# Mutating an antibody Fv against a Fulvivirga HTH domain-containing protein

The target, an HTH domain-containing protein from Fulvivirga (possibly one domain of it): MTNDEKRNLYLRLDRMIRMKYKGGASALANRLGVSRSTFFRCIEEMKSMGAPIYYNELSQRYCYEEEGSFAFGFIRDITLERRD

The starting antibody Fv: VH: QVQLTESGPGLVAPSQSLSITCTVSGFSLTSFDVHWVRQPPGKGLEWLVVITMDSDPFYNSALKSRLSISKDNSKSQVFLKMNSLQTDDTAMYYCARNNSFDYWGQGTTLTVSS VL: DIELTQSPATLSVTPGDSVSLSCRASQSVSSSLHWYQQKSHESPRLLIKYASTLQSGIPSRFSGSGSGTDFTLSINSVETEDFGMYFCQQSSKTPYTFGGGTKLEIK

Folding the sequences together gives this model.
Amino acid sequence: MTNDEKRNLYLRLDRMIRMKYKGGASALANRLGVSRSTFFRCIEEMKSMGAPIYYNELSQRYCYEEEGSFAFGFIRDITLERRD
Amino acid sequence: QVQLTESGPGLVAPSQSLSITCTVSGFSLTSFDVHWVRQPPGKGLEWLVVITMDSDPFYNSALKSRLSISKDNSKSQVFLKMNSLQTDDTAMYYCARNNSFDYWGQGTTLTVSS
Amino acid sequence: DIELTQSPATLSVTPGDSVSLSCRASQSVSSSLHWYQQKSHESPRLLIKYASTLQSGIPSRFSGSGSGTDFTLSINSVETEDFGMYFCQQSSKTPYTFGGGTKLEIK
């Protein structure tokens, strides 16, 4: 998988989480067009970059524990705020 | 900043009902689960119930017949009701966010005494 | 219900000692195990989430390890502010449950 394909995969998974897409690993992997093993690798890579992803067994979907989103884009100075 | 604040009656007679409110700020109730946890004086912690971001409740089965939870997303409030109070329901009652309970309220004391 | 057993019940130490607290689950909770500190008259404070992830704002002398049924909270070089109660909690299966606690006290 190329670096561009990985970045697109991360952004797509981020959107699915923020949009509250319901389903476990198999459902999300199928929706993303990847194997379950590739899906779990993607999750672990996003976590290593700081994404607070968890699976909510009560809601039956992947969620974030903090408000935020995954991004690789340019951040304009007028939108930058102090973090933490 | 994330904050949770409990409010309740303080003192209640046996057999009566508890109604307590968790008011939240710094996050949306549509994006996070909120739990109720209690702690009797000098004792451990007991999980009671969660209301999910989708407004679905999940109760501790030992207490389910006496508990009810609801929320008002627009007012940022979660409501807990417990019926048929007994003296052993005397405890500090906390609300907490997420499954890892990353933020807790300061708690509200309930004393059940005749 | 998943029972969490913490040991020891009390741990008496001198500031500067390093300690380990144990939490054992009656069945696997995978990594859905969290650690809290509670001081007198205060709410619990999250230290470690998901077995080994340090919560933001918690000193790096705290660490967590384990998976499945055996979990450890470690404090490297205990400071005077660390004395108090420590609880583990599982979020693998409802009802969510807490351990009975370990009291960390000054020797």
């Amino acid at each position: 998988m190329t670096n561009d394909e990985k970045r697109n995969l991360y952004l797509r998974l981020d959107r699915m989480i923020r949009m509250k897409y319901k389903g476990g690993a198999s459902a999300l992997a199928n929706r993303l067009g990847v194997s379950r093993s590739t899906f779990f690798r993607c999750i672990e890579e996003m976590k290593s970059m700081g994404a607070p992803i968890y699976y909510n067994e009560l809601s039956q979907r992947y969620c974030y524990e903090e408000e935020g989103s995954f991004a690789f884009g340019f951040i304009r100075d007028i939108t930058l705020e102090r973090r933490d | 900043q994330v904050q949770l604040t409990e409010s309740g009656p303080g003192l209640v007679a046996p057999s009566q009902s508890l109604s307590i409110t968790c008011t939240v700020s710094g996050f949306s109730l549509t994006s996070f689960d909120v739990h109720w946890v209690r702690q009797p004086p000098g004792k451990g912690l007991e999980w009671l119930v969660v209301i999910t971001m989708d407004s679905d409740p999940f109760y501790n089965s030992a207490l389910k017949s006496r508990l009810s939870i609801s929320k008002d997303n627009s007012k940022s409030q979660v409501f807990l009701k417990m019926n048929s109070l007994q003296t052993d329901d005397t405890a500090m009652y906390y609300c907490a966010r997420n499954n890892s309970f990353d933020y807790w309220g300061q708690g509200t004391t309930l004393t059940v005494s005749s | 219900d998943i029972e969490l057993t913490q040991s020891p019940a009390t741990l008496s130490v001198t500031p500067g000692d390093s300690v380990s607290l144990s939490c054992r689950a009656s069945q696997s909770v995978s990594s859905s195990l969290h650690w809290y500190q509670q001081k007198s008259h205060e709410s619990p404070r999250l230290l470690i989430k998901y077995a080994s992830t340090l919560q933001s704002g918690i000193p790096s002398r705290f660490s967590g390890s384990g998976s499945g049924t055996d979990f450890t909270l470690s404090i490297n070089s205990v400071e005077t502010e660390d004395f108090g109660m420590y609880f583990c909690q599982q979020s693998s299966k409802t009802p969510y449950t807490f351990g009975g606690g370990t009291k960390l006290e000054i020797k």

The site comprises target residues Y54, Y55, N56, R61, C63 and Y64 in strands, and K20, K22, P52, L58, S59 and E65 to E67 in loops. Numbering is sequential along each chain and follows no antibody scheme. All structures and effects on binding described here are computational predictions, not laboratory measurements.

At the outset, heavy-chain F32 lies against the target's acidic E65–E67 stretch, and both chains meet target E65. Heavy-chain CDR-H2 covers target L58, R61 and C63. Each mutant is made from, and compared with, the current lead, initially the starting Fv.

## Heavy-chain T52I

Heavy-chain T52I is predicted to weaken binding. The CDR-H2 threonine rests against target L58, and isoleucine keeps that contact while reaching target S59. Heavy-chain M53 also meets target K20, and light-chain T94 meets target L58. These gains do not explain the decline, and threonine stays.

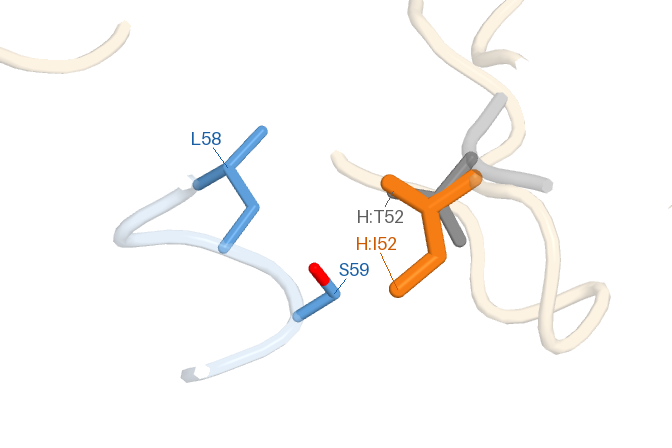
Heavy-chain T52I near target L58 and S59, with the old side chain gray, the new one orange and target residues blue. Only one of the repeated predictions is pictured each time, with dashes for its possible hydrogen bonds; a bond that most other predictions lack is treated as absent in the text.

## Heavy-chain S31N

The heavy-chain S31N mutant is expected to be a stronger binder. Serine at this CDR-H1 position has no lasting contact, whereas asparagine hydrogen-bonds to target E67, against which heavy-chain F27 now settles. The longer amide probably supplies reach that serine lacks. This mutant becomes the current lead.

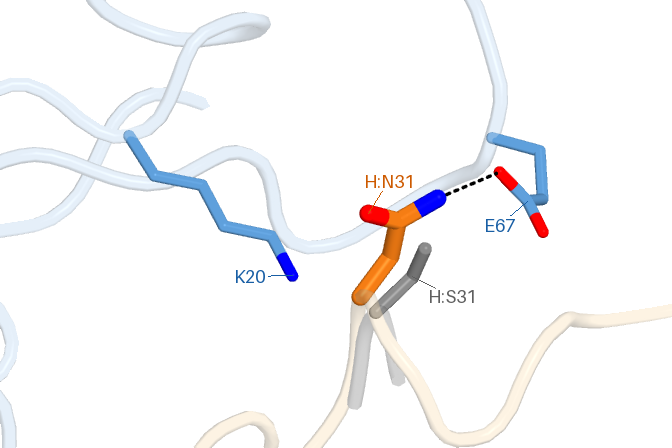
Heavy-chain S31N with target K20 and E67.

## Heavy-chain S28V

Heavy-chain S28V scores level with the current lead. This CDR-H1 residue hydrogen-bonds to target E67 through its backbone, which valine does equally well, so the side chain seems to matter little. Serine is retained.

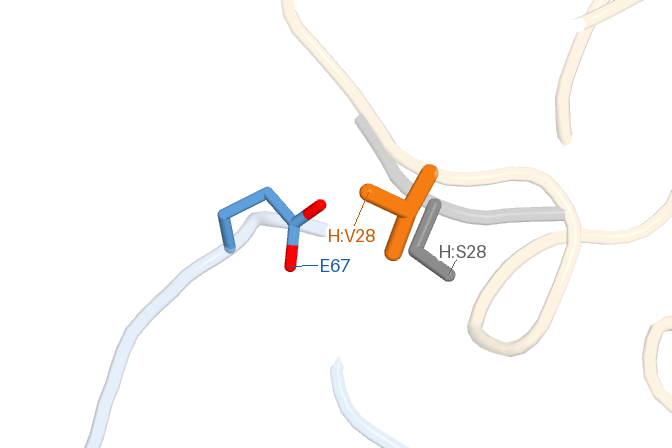
Heavy-chain S28V beside target E67.

## Heavy-chain R97N

With heavy-chain R97N, the Fv is far less likely to bind, by the model. The CDR-H3 arginine hydrogen-bonds to the backbone of target E65; the shorter, neutral asparagine finds no stable partner. Heavy-chain N98 stops packing against that glutamate, and heavy-chain D102 now sits close to it, acid against acid. Arginine plausibly both anchors the loop and offsets the local negative charge, and it stays.

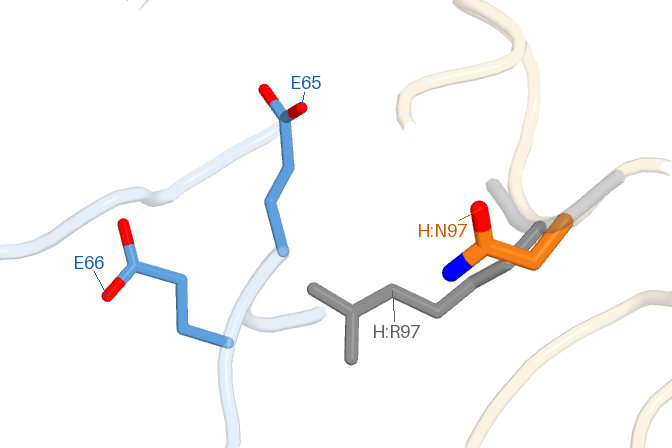
Heavy-chain R97N with target E65 and E66.

## Heavy-chain N31Y + D33S + V50Y

Heavy-chain N31Y + D33S + V50Y scores far below the current lead and is discarded. The original residues hydrogen-bond to target E67, hydrogen-bond to target N56 and pack against target L58, respectively. The mutant cannot be placed reliably on the target, so its contacts are unknown. Lost polar partners or added bulk could each be responsible.

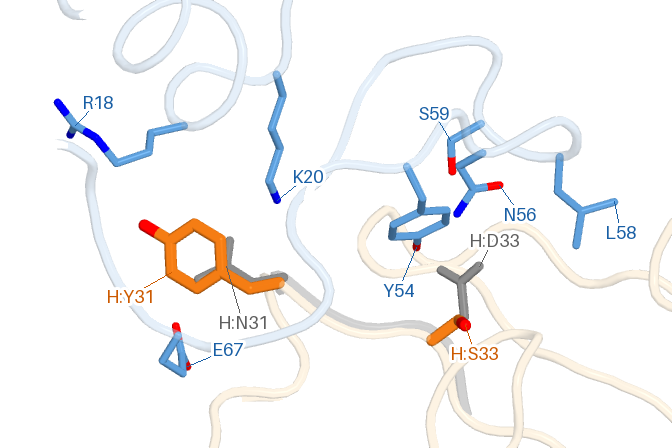
Heavy-chain N31Y + D33S laid onto the earlier design's pose, with target K20, N56, E67 and nearby residues.

## Heavy-chain F32K

Heavy-chain F32K is expected to give a weaker binder. The CDR-H1 phenylalanine lies along target E65, E66 and E67. Lysine instead forms a salt bridge with target E67 and hydrogen-bonds to the target backbone at Y64 and E65, but heavy-chain F27, S28 and N31 all lose their hold on target E67. The ring may position the surrounding loop in a way that a complementary charge cannot. Phenylalanine is kept.

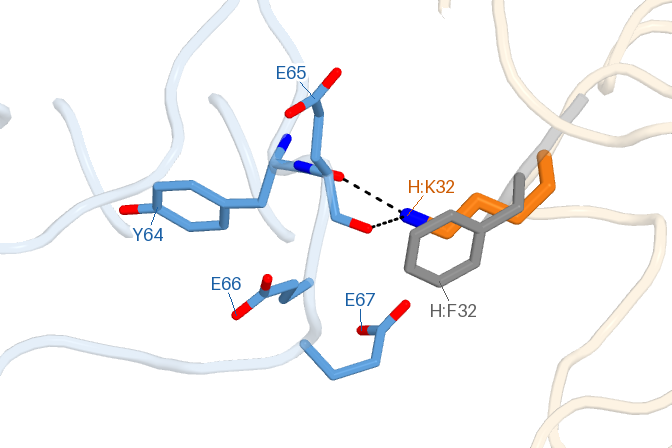
Heavy-chain F32K against target Y64 to E67.

## Heavy-chain V50S + D54Y + light-chain T94I

Heavy-chain V50S + D54Y + light-chain T94I is predicted to weaken binding sharply. Heavy-chain Y54 lies against target K20, S59 and R61, but cannot reproduce the aspartate's salt bridge to the last of these. Heavy-chain S50 only grazes target L58, where valine packed, and light-chain I94 remains as peripheral as threonine.

Heavy-chain N99 gains contact with target Y54, while heavy-chain F27 and S28 release target E67 and heavy-chain M53 leaves target C63. The lost salt bridge is a plausible cause, though it is not tested alone. None of these mutations is kept.

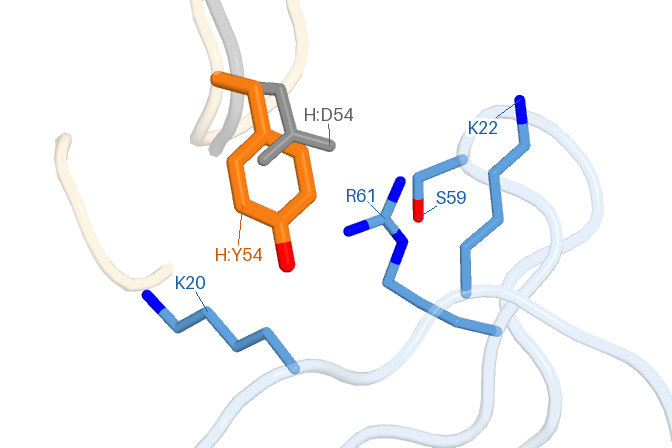
Heavy-chain D54Y among target K20, K22, S59 and R61.

## Heavy-chain F32E + light-chain K49N + Y50F

The mutant carrying heavy-chain F32E + light-chain K49N + Y50F is much less likely to bind, by the model, and is set aside. No dependable pose emerges. The mutations replace the ring lying along target E65–E67 with another acid, and remove the light-chain charge and hydroxyl that engage target E65. Repulsion and lost pairing are reasonable suspects, but their shares cannot be separated.

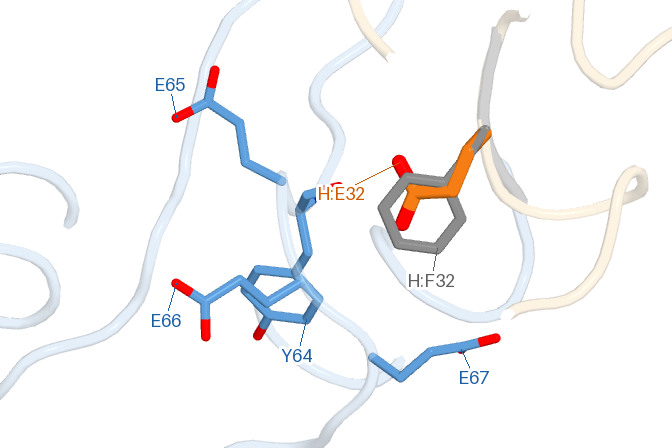
Heavy-chain F32E laid onto the earlier design's pose, with target Y64 to E67.

## Light-chain Y96F

Light-chain Y96F leaves predicted binding essentially unchanged. The CDR-L3 tyrosine only brushes target L58, while phenylalanine packs against it. Neither the hydroxyl nor the closer contact appears to count for much, and tyrosine remains.

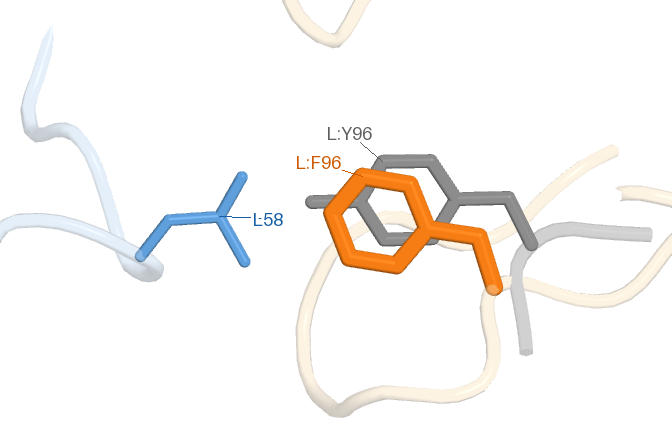
Light-chain Y96F next to target L58.

## Heavy-chain F27I + N31D + V50M

Heavy-chain F27I + N31D + V50M is expected to be a much weaker binder and is not carried forward. In the current lead, heavy-chain F27 and N31 engage target E67, and heavy-chain V50 meets target L58. The mutant's placement is too uncertain to assign contacts. An aspartate facing the target glutamate could be repulsive, although either accompanying mutation may contribute.

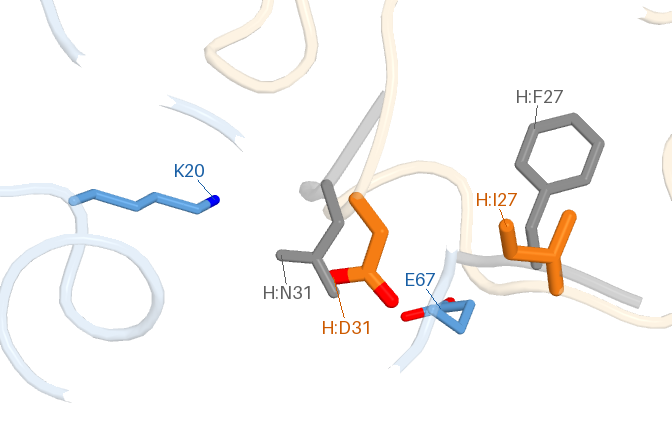
Heavy-chain F27I + N31D laid onto the earlier design's pose, with target K20 and E67.

## Heavy-chain D102N

Heavy-chain D102N is predicted to strengthen binding. The CDR-H3 aspartate hardly reaches target E65, whereas asparagine hydrogen-bonds to target E66. That glutamate also gains a salt bridge from heavy-chain R97 and a hydrogen bond from heavy-chain Y103. At target E65, packing by light-chain K49 replaces that by heavy-chain N98.

Exchanging a negative charge for a similarly sized hydrogen-bond donor probably lets the acidic target loop approach more comfortably. The mutant is adopted as the current lead.

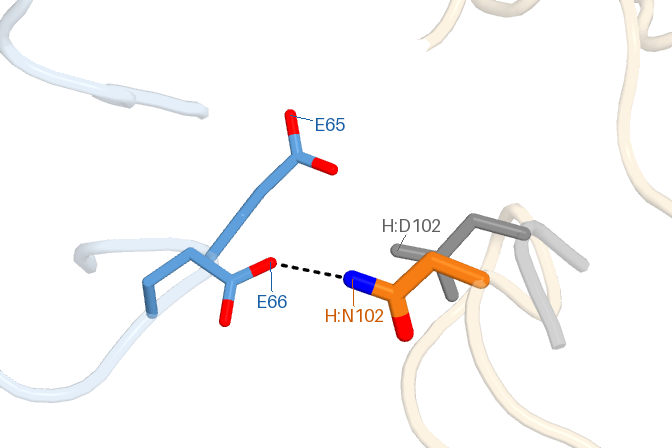
Heavy-chain D102N with target E65 and E66.

## Heavy-chain F58Y + N98V + N99H

Heavy-chain F58Y + N98V + N99H scores above the current lead and replaces it. In CDR-H2, tyrosine preserves the ring's contact with target L58 and adds a hydrogen bond to that residue's backbone. In CDR-H3, valine trades a hydrogen bond to the backbone of target E65 for packing against it, and histidine rests on target Y54, which asparagine scarcely reached.

Light-chain Y50 packs against and hydrogen-bonds to target E65, while light-chain K49 no longer packs there and heavy-chain V50 loosens from target L58. The hydroxyl and the improved packing may each help; no single mutation can be credited.

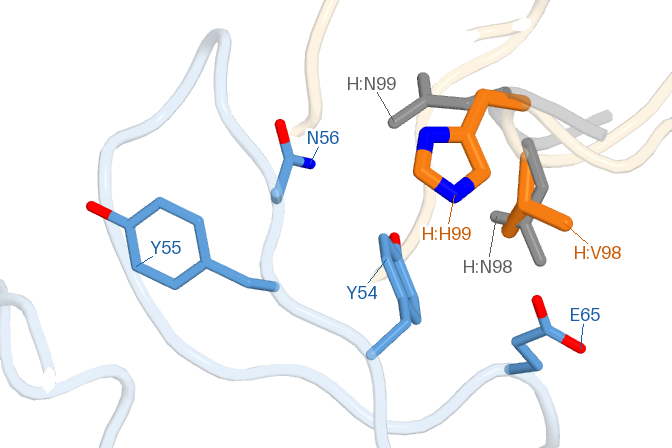
Heavy-chain N98V + N99H with target Y54, Y55, N56 and E65.

## Light-chain Y50I

Light-chain Y50I makes the Fv less likely to bind, by the model. The CDR-L2 tyrosine both lies against and hydrogen-bonds to target E65, whereas isoleucine, shorter and without a donor, makes no persistent contact. Heavy-chain V98 also loses that glutamate. New contacts to it from heavy-chain H99 and light-chain K49 apparently do not compensate, so tyrosine stays.

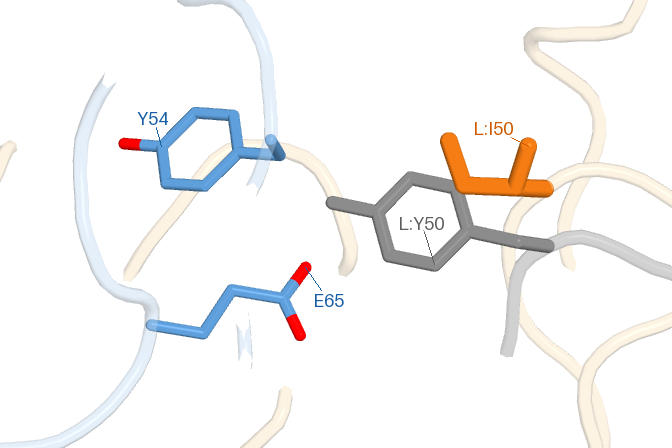
Light-chain Y50I with target Y54 and E65.

## Heavy-chain S28P

Heavy-chain S28P is expected to bind about as well as the current lead. Proline has no backbone NH to donate, and packing against target E67 replaces the hydrogen bond. Heavy-chain F27 leaves that glutamate, while heavy-chain M53 meets target R61. As with valine, the position appears tolerant, and serine remains.

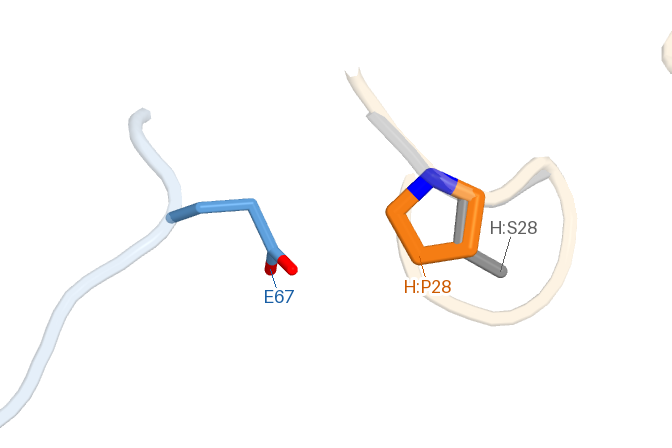
Heavy-chain S28P beside target E67.

## Heavy-chain V50M

The heavy-chain V50M mutant scores below the current lead. Valine in CDR-H2 is by now only marginally in touch with target L58, and the longer methionine packs against it. The contacts do not account for the loss, though strain from a larger side chain is conceivable. Valine is retained.

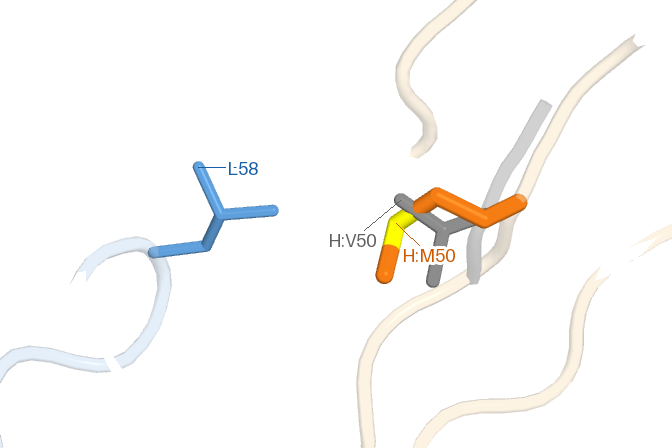
Heavy-chain V50M next to target L58.

## Heavy-chain V50P + light-chain Y50W + T94L

Heavy-chain V50P + light-chain Y50W + T94L is predicted to weaken binding greatly. Heavy-chain P50 and light-chain L94 both pack against target L58, which their predecessors only skimmed. Light-chain W50 keeps a hydrogen bond to target E65 but rests on target Y54 instead of the glutamate. These contacts give no clear reason for so large a fall; proline may disturb the antibody's own backbone. The current lead stands.

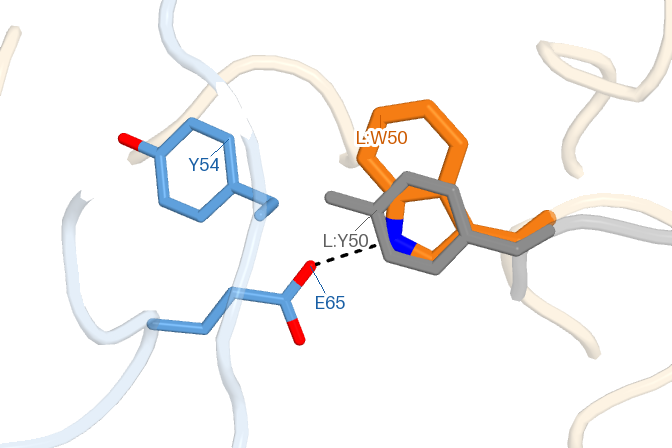
Light-chain Y50W with target Y54 and E65.

## Heavy-chain V98M

With heavy-chain V98M, the Fv is neither appreciably more nor less likely to bind, by the model. Methionine keeps valine's contact with target E65 and extends to target Y54, but heavy-chain S100 and light-chain Y50 disengage from the glutamate. Gains and losses may cancel, and valine stays.

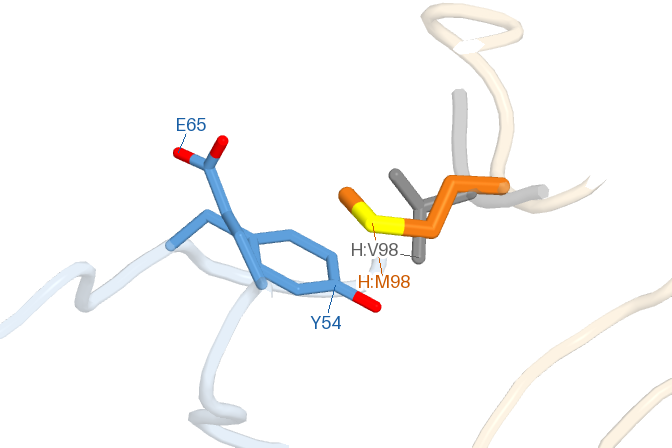
Heavy-chain V98M with target Y54 and E65.

## The resulting design

The best design carries heavy-chain S31N + F58Y + N98V + N99H + D102N, with the light chain unchanged. It is expected to be a far stronger binder than the starting Fv, and its interface is predicted with confidence. In this complex, heavy-chain N31 hydrogen-bonds to target K20 rather than E67.

Its sequence: VH: QVQLTESGPGLVAPSQSLSITCTVSGFSLTNFDVHWVRQPPGKGLEWLVVITMDSDPYYNSALKSRLSISKDNSKSQVFLKMNSLQTDDTAMYYCARVHSFNYWGQGTTLTVSS VL: DIELTQSPATLSVTPGDSVSLSCRASQSVSSSLHWYQQKSHESPRLLIKYASTLQSGIPSRFSGSGSGTDFTLSINSVETEDFGMYFCQQSSKTPYTFGGGTKLEIK

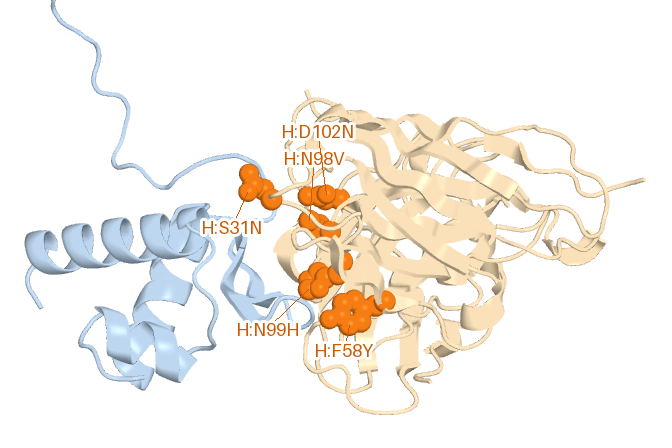
The whole final complex, with the target pale blue, the binder pale orange and side chains that differ from the start as orange spheres.

## What the predictions favor

The target's E65–E67 stretch carries much of the modelled interface. The predictions favor arginine at heavy-chain 97, neutral amides at heavy-chain 31 and 102, and aromatic rings at heavy-chain 32 and light-chain 50, the latter with a hydrogen-bond donor. Heavy-chain S100 and Y103 and light-chain K49 complete the polar network. Acidic side chains near this stretch are best avoided, yet a positive charge is no substitute for the ring at heavy-chain 32.

Elsewhere, the favored design keeps heavy-chain D33 for target N56, heavy-chain D54 for target R61 and heavy-chain M53 against target C63. Heavy-chain Y58, V98 and H99 are supported as a set, offering a hydroxyl-bearing ring to target L58, a nonpolar side chain to target E65 and a ring to target Y54.

Extra hydrophobic contact around target L58 brings no predicted benefit in itself, and the compact valine and threonine at heavy-chain 50 and 52 are preferred to larger replacements. Heavy-chain 28 and light-chain 96 tolerate the substitutions tried, without any predicted gain.